User: The target is the cadmium-sensing regulator CadC from Eubacteriales: MANLNQSSEDITCQVWFCDEEKVQQIQAELEGVDGMSLILKALADDTRVKIAYALSKTEMCVCDVAKLIGASSNVASYHLRTLNHLGLARYRKDGKMVYYSLADEHIANLVREVFEYARERSRR
The starting minibinder is: MSILDRVEEEYSEPLERRFERMSPEEAERTLDEMDAFYDAAVRDGSEEALEAFVELAKSLASEDNQ

Predicted structure:
């Protein structure tokens, strides 16, 4: 009989209300960060994500990328320049050859994790 | 929200087909031109520079006669 009034403070409502301090901390972390969705949208193209995966494994010339995606060097160049515009890939010239690589290991890790997850789902 | 989002969403597939048909020399020039327009749009941030890039992409995507 004396226990009916503990519920409002001890049992239920406190578990279900917002943790404003945690939310504010995450909001502060996000405040200086732009471009996450742009990066994900750039990789949401079937051809471009394959290229990014290959570049996470090794540096590739334009002709290698063209063979990888089954397209002309022109189309491969278009995709590679798009990745470069987004800051996801960079290139170096070596004579007549242009070699592309991913600009940052964080992007390489992201693409490899996406590959592994997609592969795991496919095996189910 | 980005310049590339507008182009990629509407013109990516026809741009691929257009580049497939170009000579290597024409493709190189066109890609260099797109790079220059893109860089200008990012640097300026103006609506005029953004629209110029989108119009270039739209024009390239709609050219069938090559």
Where do they meet?

Advisor: The site is mostly helical, taking in the target's L38 to R48 region and its stretch from S72 to L86. The binder's first helix lies along target Y78, while its second offers D32 and D35 to target R81. All structures and outcomes here are computed predictions, not assay measurements.

User: Is the M22H, S23T, L31E variant predicted to bind worse than the incumbent, our starting design?

Advisor: Yes, far worse. In the incumbent, binder L31 rests against target S77, Y78 and R81, and the backbone of loop residue M22 hydrogen-bonds to target N74, which S23 only grazes. The variant has no reliable placement. Burying a charge at 31 may be costly, but the loop replacements could also contribute.

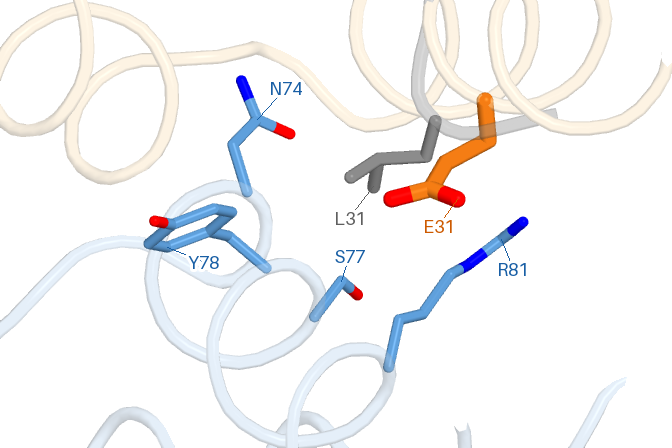
L31E overlaid on the incumbent's pose, with the old side chain gray, the new one orange, and target N74, S77, Y78 and R81 blue. Dashes in these pictures mark polar contacts in a single prediction; the text counts only contacts that most of the models share.

User: Do E28L, L31V and D35L make the binder stickier?

Advisor: No, it is predicted to be much less sticky, and cannot be placed with confidence. All three sit on the second helix near target R81. Leucine cannot reproduce binder D35's salt bridge to that arginine or its hydrogen bond to target H85, and valine has less reach than L31. Either loss could matter.

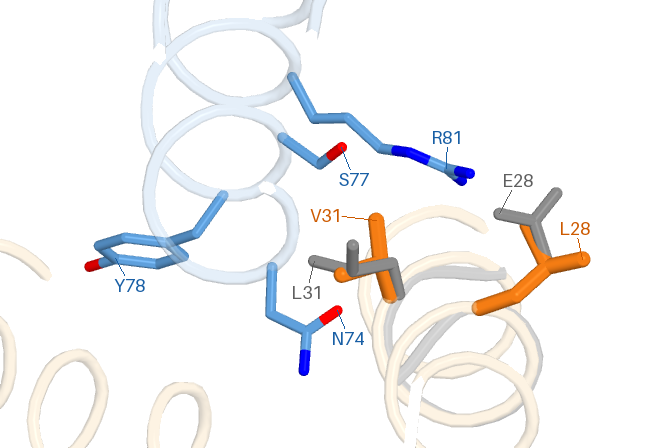
L31V and E28L overlaid on the incumbent's pose, near target S77, Y78 and R81.

User: For E9V with S12W, which way does predicted binding move?

Advisor: Upward: it improves, and this variant becomes the incumbent. On the first helix, E9 had no stable contact and S12 only brushed the target. Now V9 touches target K41, while W12 lies against target L38, K41, A42 and R48 and hydrogen-bonds through its backbone to Y78. The added nonpolar surface seems to outweigh the lost salt bridges from binder D5 and E8.

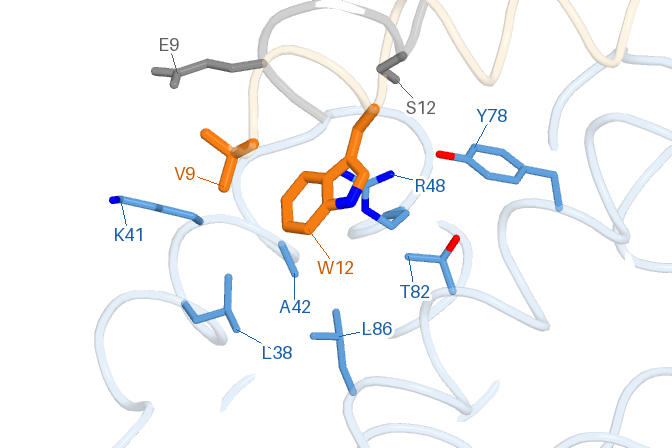
S12W and E9V beside target L38, K41, A42, R48 and Y78.

User: I need a binder at least as good as the incumbent. Does W12L, E20V, A27Q clear that bar?

Advisor: No, it falls far short in the prediction. Leucine offers less surface than W12, glutamine may crowd the spot where binder A27 meets target N74, and valine alters E20's contact with target V75. With no dependable pose, these effects cannot be separated.

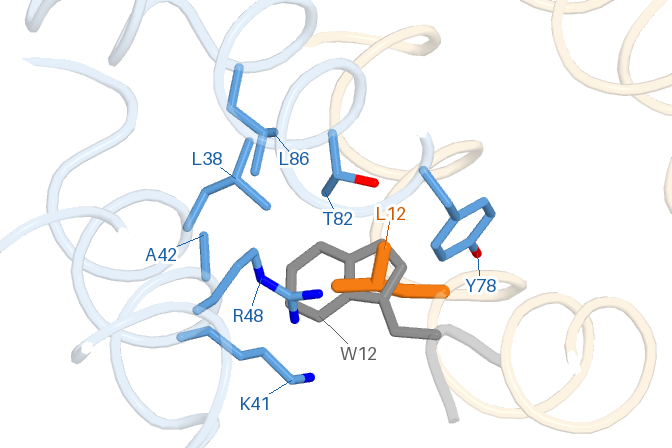
W12L beside target L38, K41, A42, R48 and Y78.

User: Is the E8L, Y11N, Y38W variant worse at binding?

Advisor: No, it is predicted to be far better, and becomes the incumbent. Binder E8 had no lasting contact, whereas L8 nestles against target T82, H85 and L86. Binder W38 keeps the tyrosine's contact with target H85 but not its hydrogen bond, and N11 just skims target Y78. Binder V9 also gains target A42 and L86. Extending the hydrophobic patch with L8 is a plausible explanation, though no replacement is isolated.

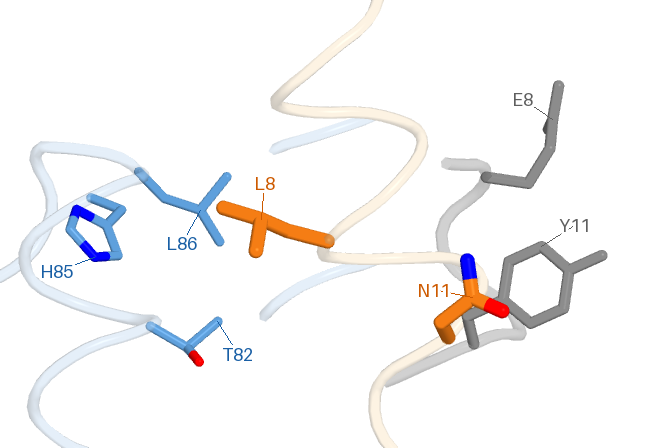
E8L and Y11N near target T82, H85 and L86, with the earlier binder overlaid on the variant's pose.

User: Does V9G with E16I make it stickier?

Advisor: No, much less sticky by prediction. Glycine gives up binder V9's contacts with target L38, K41, A42 and L86, and tends to weaken helices. Binder I16 still touches target V75 and Y78 but loses the glutamate's hydrogen bond to H79. The binder shifts, drawing W12 away from target A42.

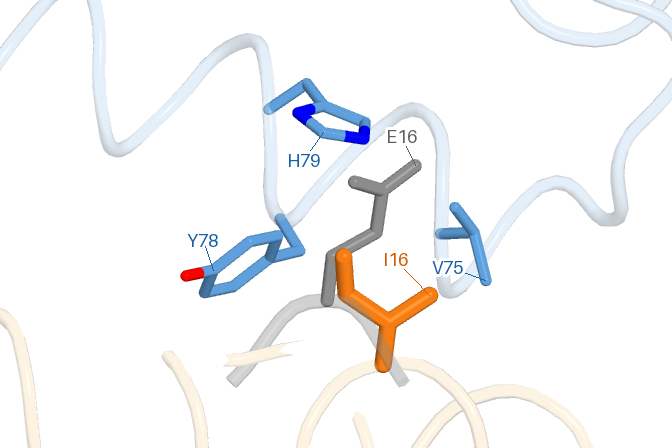
E16I beside target V75, Y78 and H79.

User: What direction does binding take with S23G, E33L and E51Q?

Advisor: No real change is predicted, so the incumbent stays. Binder position 23 only grazes target N74 with either residue, and positions 33 and 51, on the second and third helices, stay clear of the target. Binder F19's backbone hydrogen bond to target N74 disappears without evident cost.

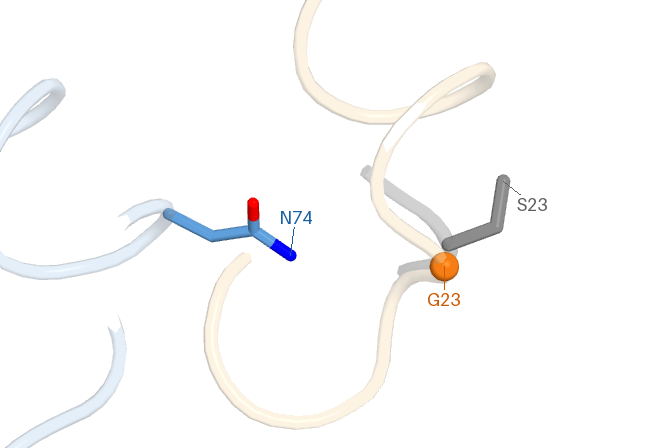
S23G near target N74.

User: Does F19S with D35Y at least match the incumbent?

Advisor: No, the prediction puts it far below, with no trustworthy pose. Serine removes the ring that binder F19 sets against target Y78. Tyrosine puts a bulky neutral group where binder D35 pairs with target R81 and H85. Either could undermine the fit.

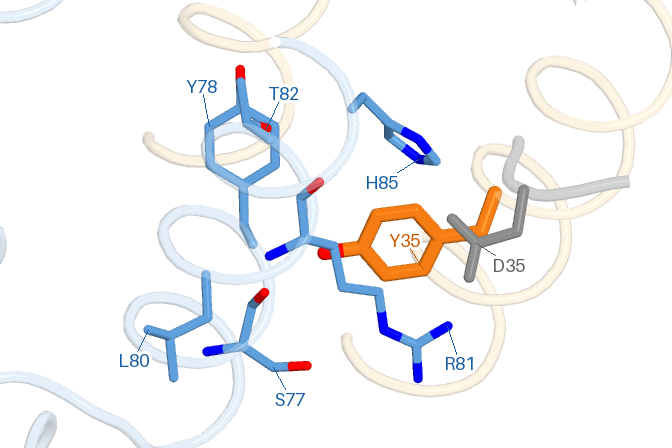
D35Y overlaid on the incumbent's pose, near target Y78, R81, T82 and H85.

User: Is D5F, E20P, D35V a worse binder?

Advisor: Yes, far worse as modelled, and its placement is uncertain. Binder D5 touches target L86, where phenylalanine might seem suitable. But proline may distort the first helix where E20 meets target V75, and valine removes D35's charge, so the phenylalanine cannot be judged alone.

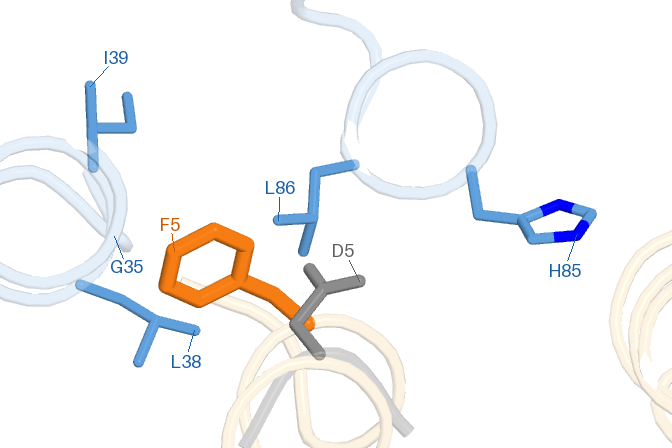
D5F overlaid on the incumbent's pose, near target L38, I39 and L86.

User: Do E13D and E16A add stickiness?

Advisor: No, predicted stickiness is about equal, and neither is kept. Binder D13, like the glutamate, bridges to target R48 while sitting near the like charge of D45. Binder A16 retains target Y78 but lets go of V75 and H79. E16's hydrogen bond thus looks dispensable, which points to V9G in the earlier V9G, E16I step, unless isoleucine itself fits badly.

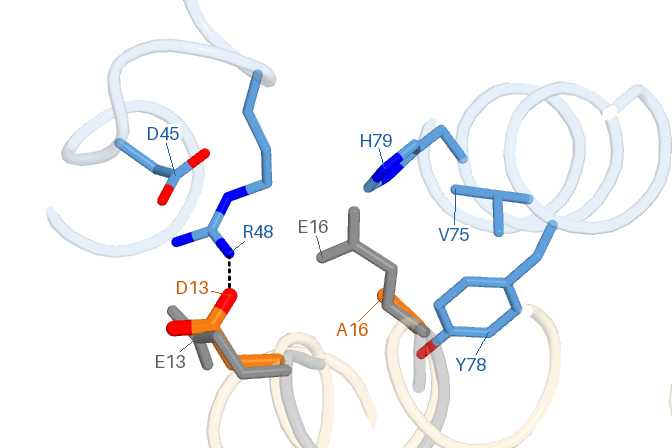
E16A and E13D with target D45, R48, V75, Y78 and H79.

User: Which way does binding go with M1R and E13D?

Advisor: Neither way: it is predicted to be comparable, and the incumbent stands. The binder's first residue makes no consistent contact as methionine or arginine. D13 again holds the salt bridge to target R48, suggesting that either acid serves here.

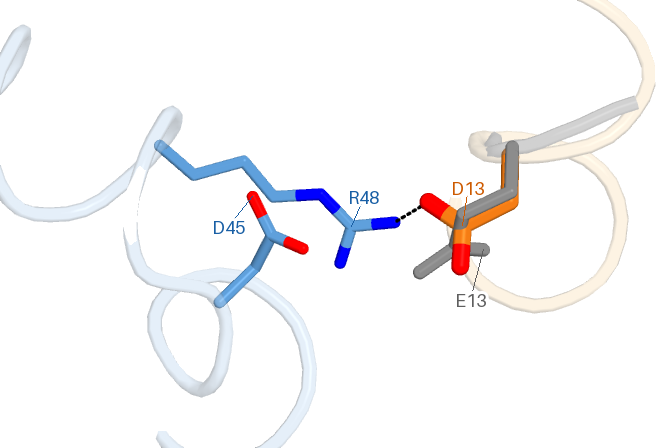
E13D beside target D45 and R48.

User: Does L8K with A27L meet the incumbent's standard?

Advisor: No, it is expected to miss by a wide margin, and no convincing pose emerges. Lysine brings a charge to binder L8's place against target T82, H85 and L86. Leucine adds bulk where the small A27 meets target N74. Both are plausible liabilities.

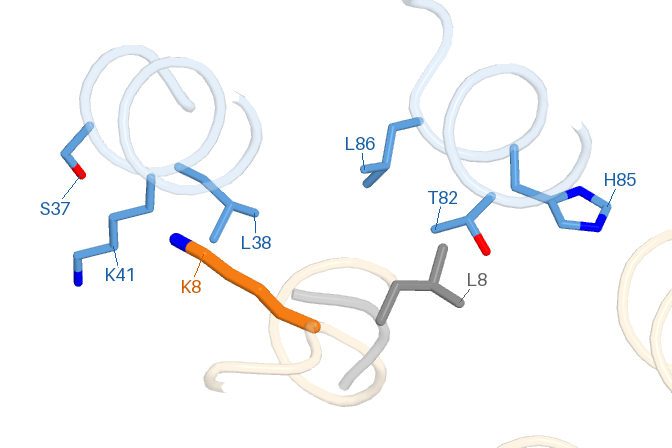
L8K overlaid on the incumbent's pose, near target L38, K41, T82, H85 and L86.

User: Is binding worse with L15W, E28Q and D35M?

Advisor: Yes, predicted binding is far worse, with no settled placement. In the incumbent, binder E28 and D35 both form salt bridges with target R81, and the replacements neutralize both. Tryptophan may also be too large where binder L15 leans on target Y78.

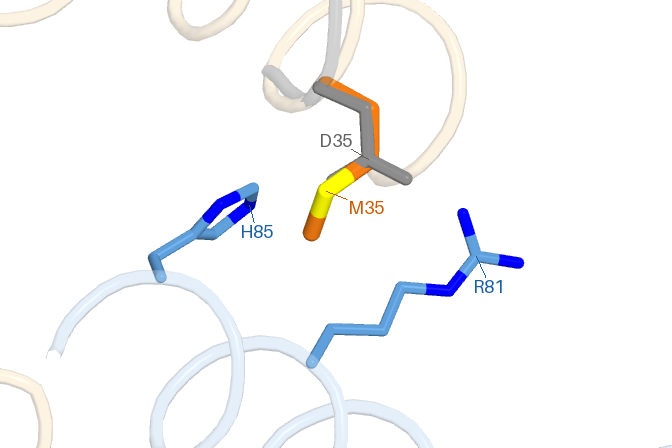
D35M overlaid on the incumbent's pose, beside target R81 and H85.

User: Do D5R, W12F and E13D make it stickier?

Advisor: No, the modelled binder is much less sticky. Binder F12 keeps target A42, R48, T82 and L86, but loses the tryptophan's packing with Y78, H79 and L83 and its hydrogen bond to H79. Binder R5 touches target L38 as well as L86, and D13 no longer bridges to target R48. Since E13D is tolerated in other steps, I suspect the smaller ring, which lacks a hydrogen-bond donor, though D5R may contribute.

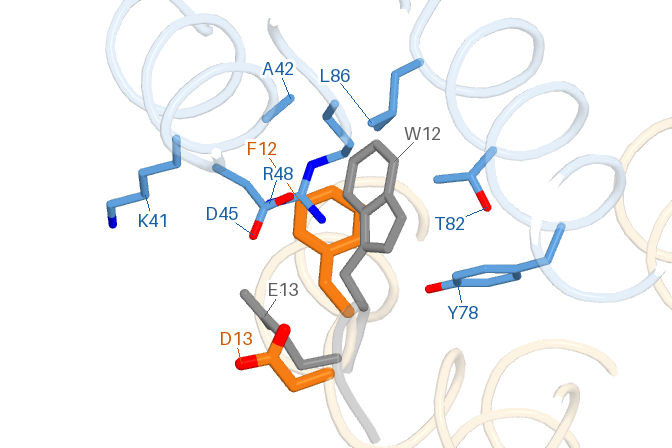
W12F and E13D near target A42, D45, R48, Y78, T82 and L86.

User: For F19G with M22F, what is the direction of any change?

Advisor: Steeply downward in the prediction, leaving no credible pose. Binder F19 and M22 both hydrogen-bond to target N74 through their backbones. Glycine removes F19's ring from target Y78 and may loosen the helix, while phenylalanine could reshape the loop.

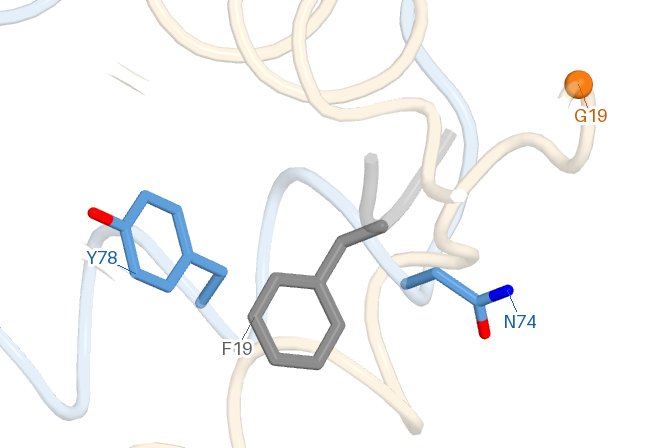
F19G overlaid on the incumbent's pose, beside target N74 and Y78.

User: Is W12L with A27W at least as good as the incumbent?

Advisor: No, it is predicted to fall far short and cannot be positioned reliably. Leucine probably underfills the space binder W12 occupies between target A42, H79 and L83, while tryptophan may collide with target N74. As in the earlier W12L step, position 27 grows too, so the cause stays ambiguous.

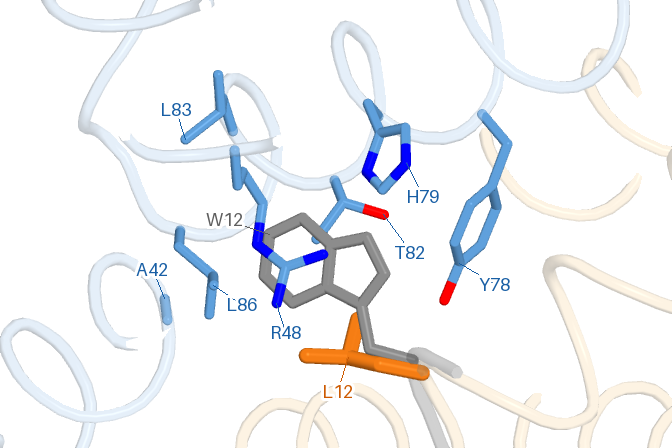
W12L among target A42, R48, Y78, H79, T82, L83 and L86.

User: Is the D5N, S23Y, D35L variant worse at binding?

Advisor: Yes, far worse by prediction, with no well-defined pose. Asparagine is a modest change beside target L86, tyrosine adds bulk near target N74, and leucine again removes binder D35's polar bonds to target R81 and H85. Every variant replacing D35 fares badly, though each carries other replacements.

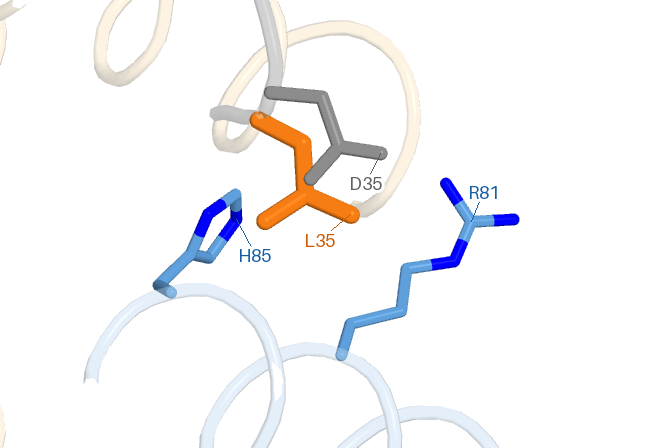
D35L overlaid on the incumbent's pose, beside target R81 and H85.

User: Which design is best overall?

Advisor: The incumbent carrying E8L, E9V, Y11N, S12W and Y38W. It is predicted to bind far better than the start, with a confidently modelled interface.
Its sequence is: MSILDRVLVENWEPLERRFERMSPEEAERTLDEMDAFWDAAVRDGSEEALEAFVELAKSLASEDNQ

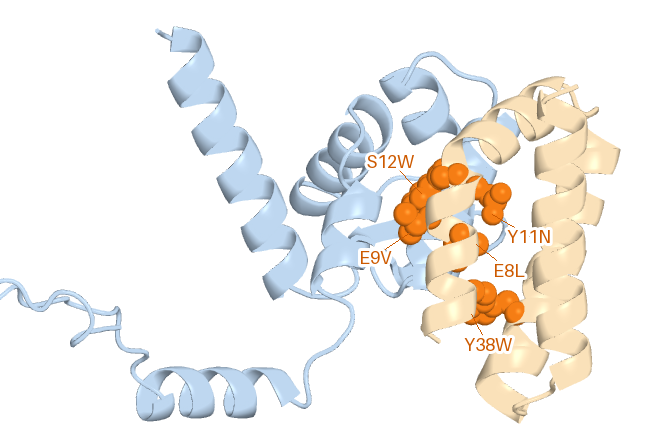
The whole final complex, with the target pale blue, the binder pale orange, and side chains that differ from the start as orange spheres.

User: What does this target want from a binder?

Advisor: The predictions favor a hydrophobic face on the first helix: tryptophan at 12, reaching target A42, H79 and L83, with leucine at 8 and valine at 9 covering the area around target L86. They also favor keeping binder L15, F19 and L31 against target Y78, a small residue at 27 beside target N74, and acids at 28, 32 and 35 around target R81. An aromatic residue at binder 38 suits target H85.

Binder positions 1, 33 and 51 look permissive, 13 accepts either acid, 16 tolerates alanine and 23 glycine. The predictions argue against shrinking 9, 12 or 19, charging 8 or 31, enlarging 27, or removing the acid at 35. Because replacements come in groups, each of these single-position preferences remains an inference.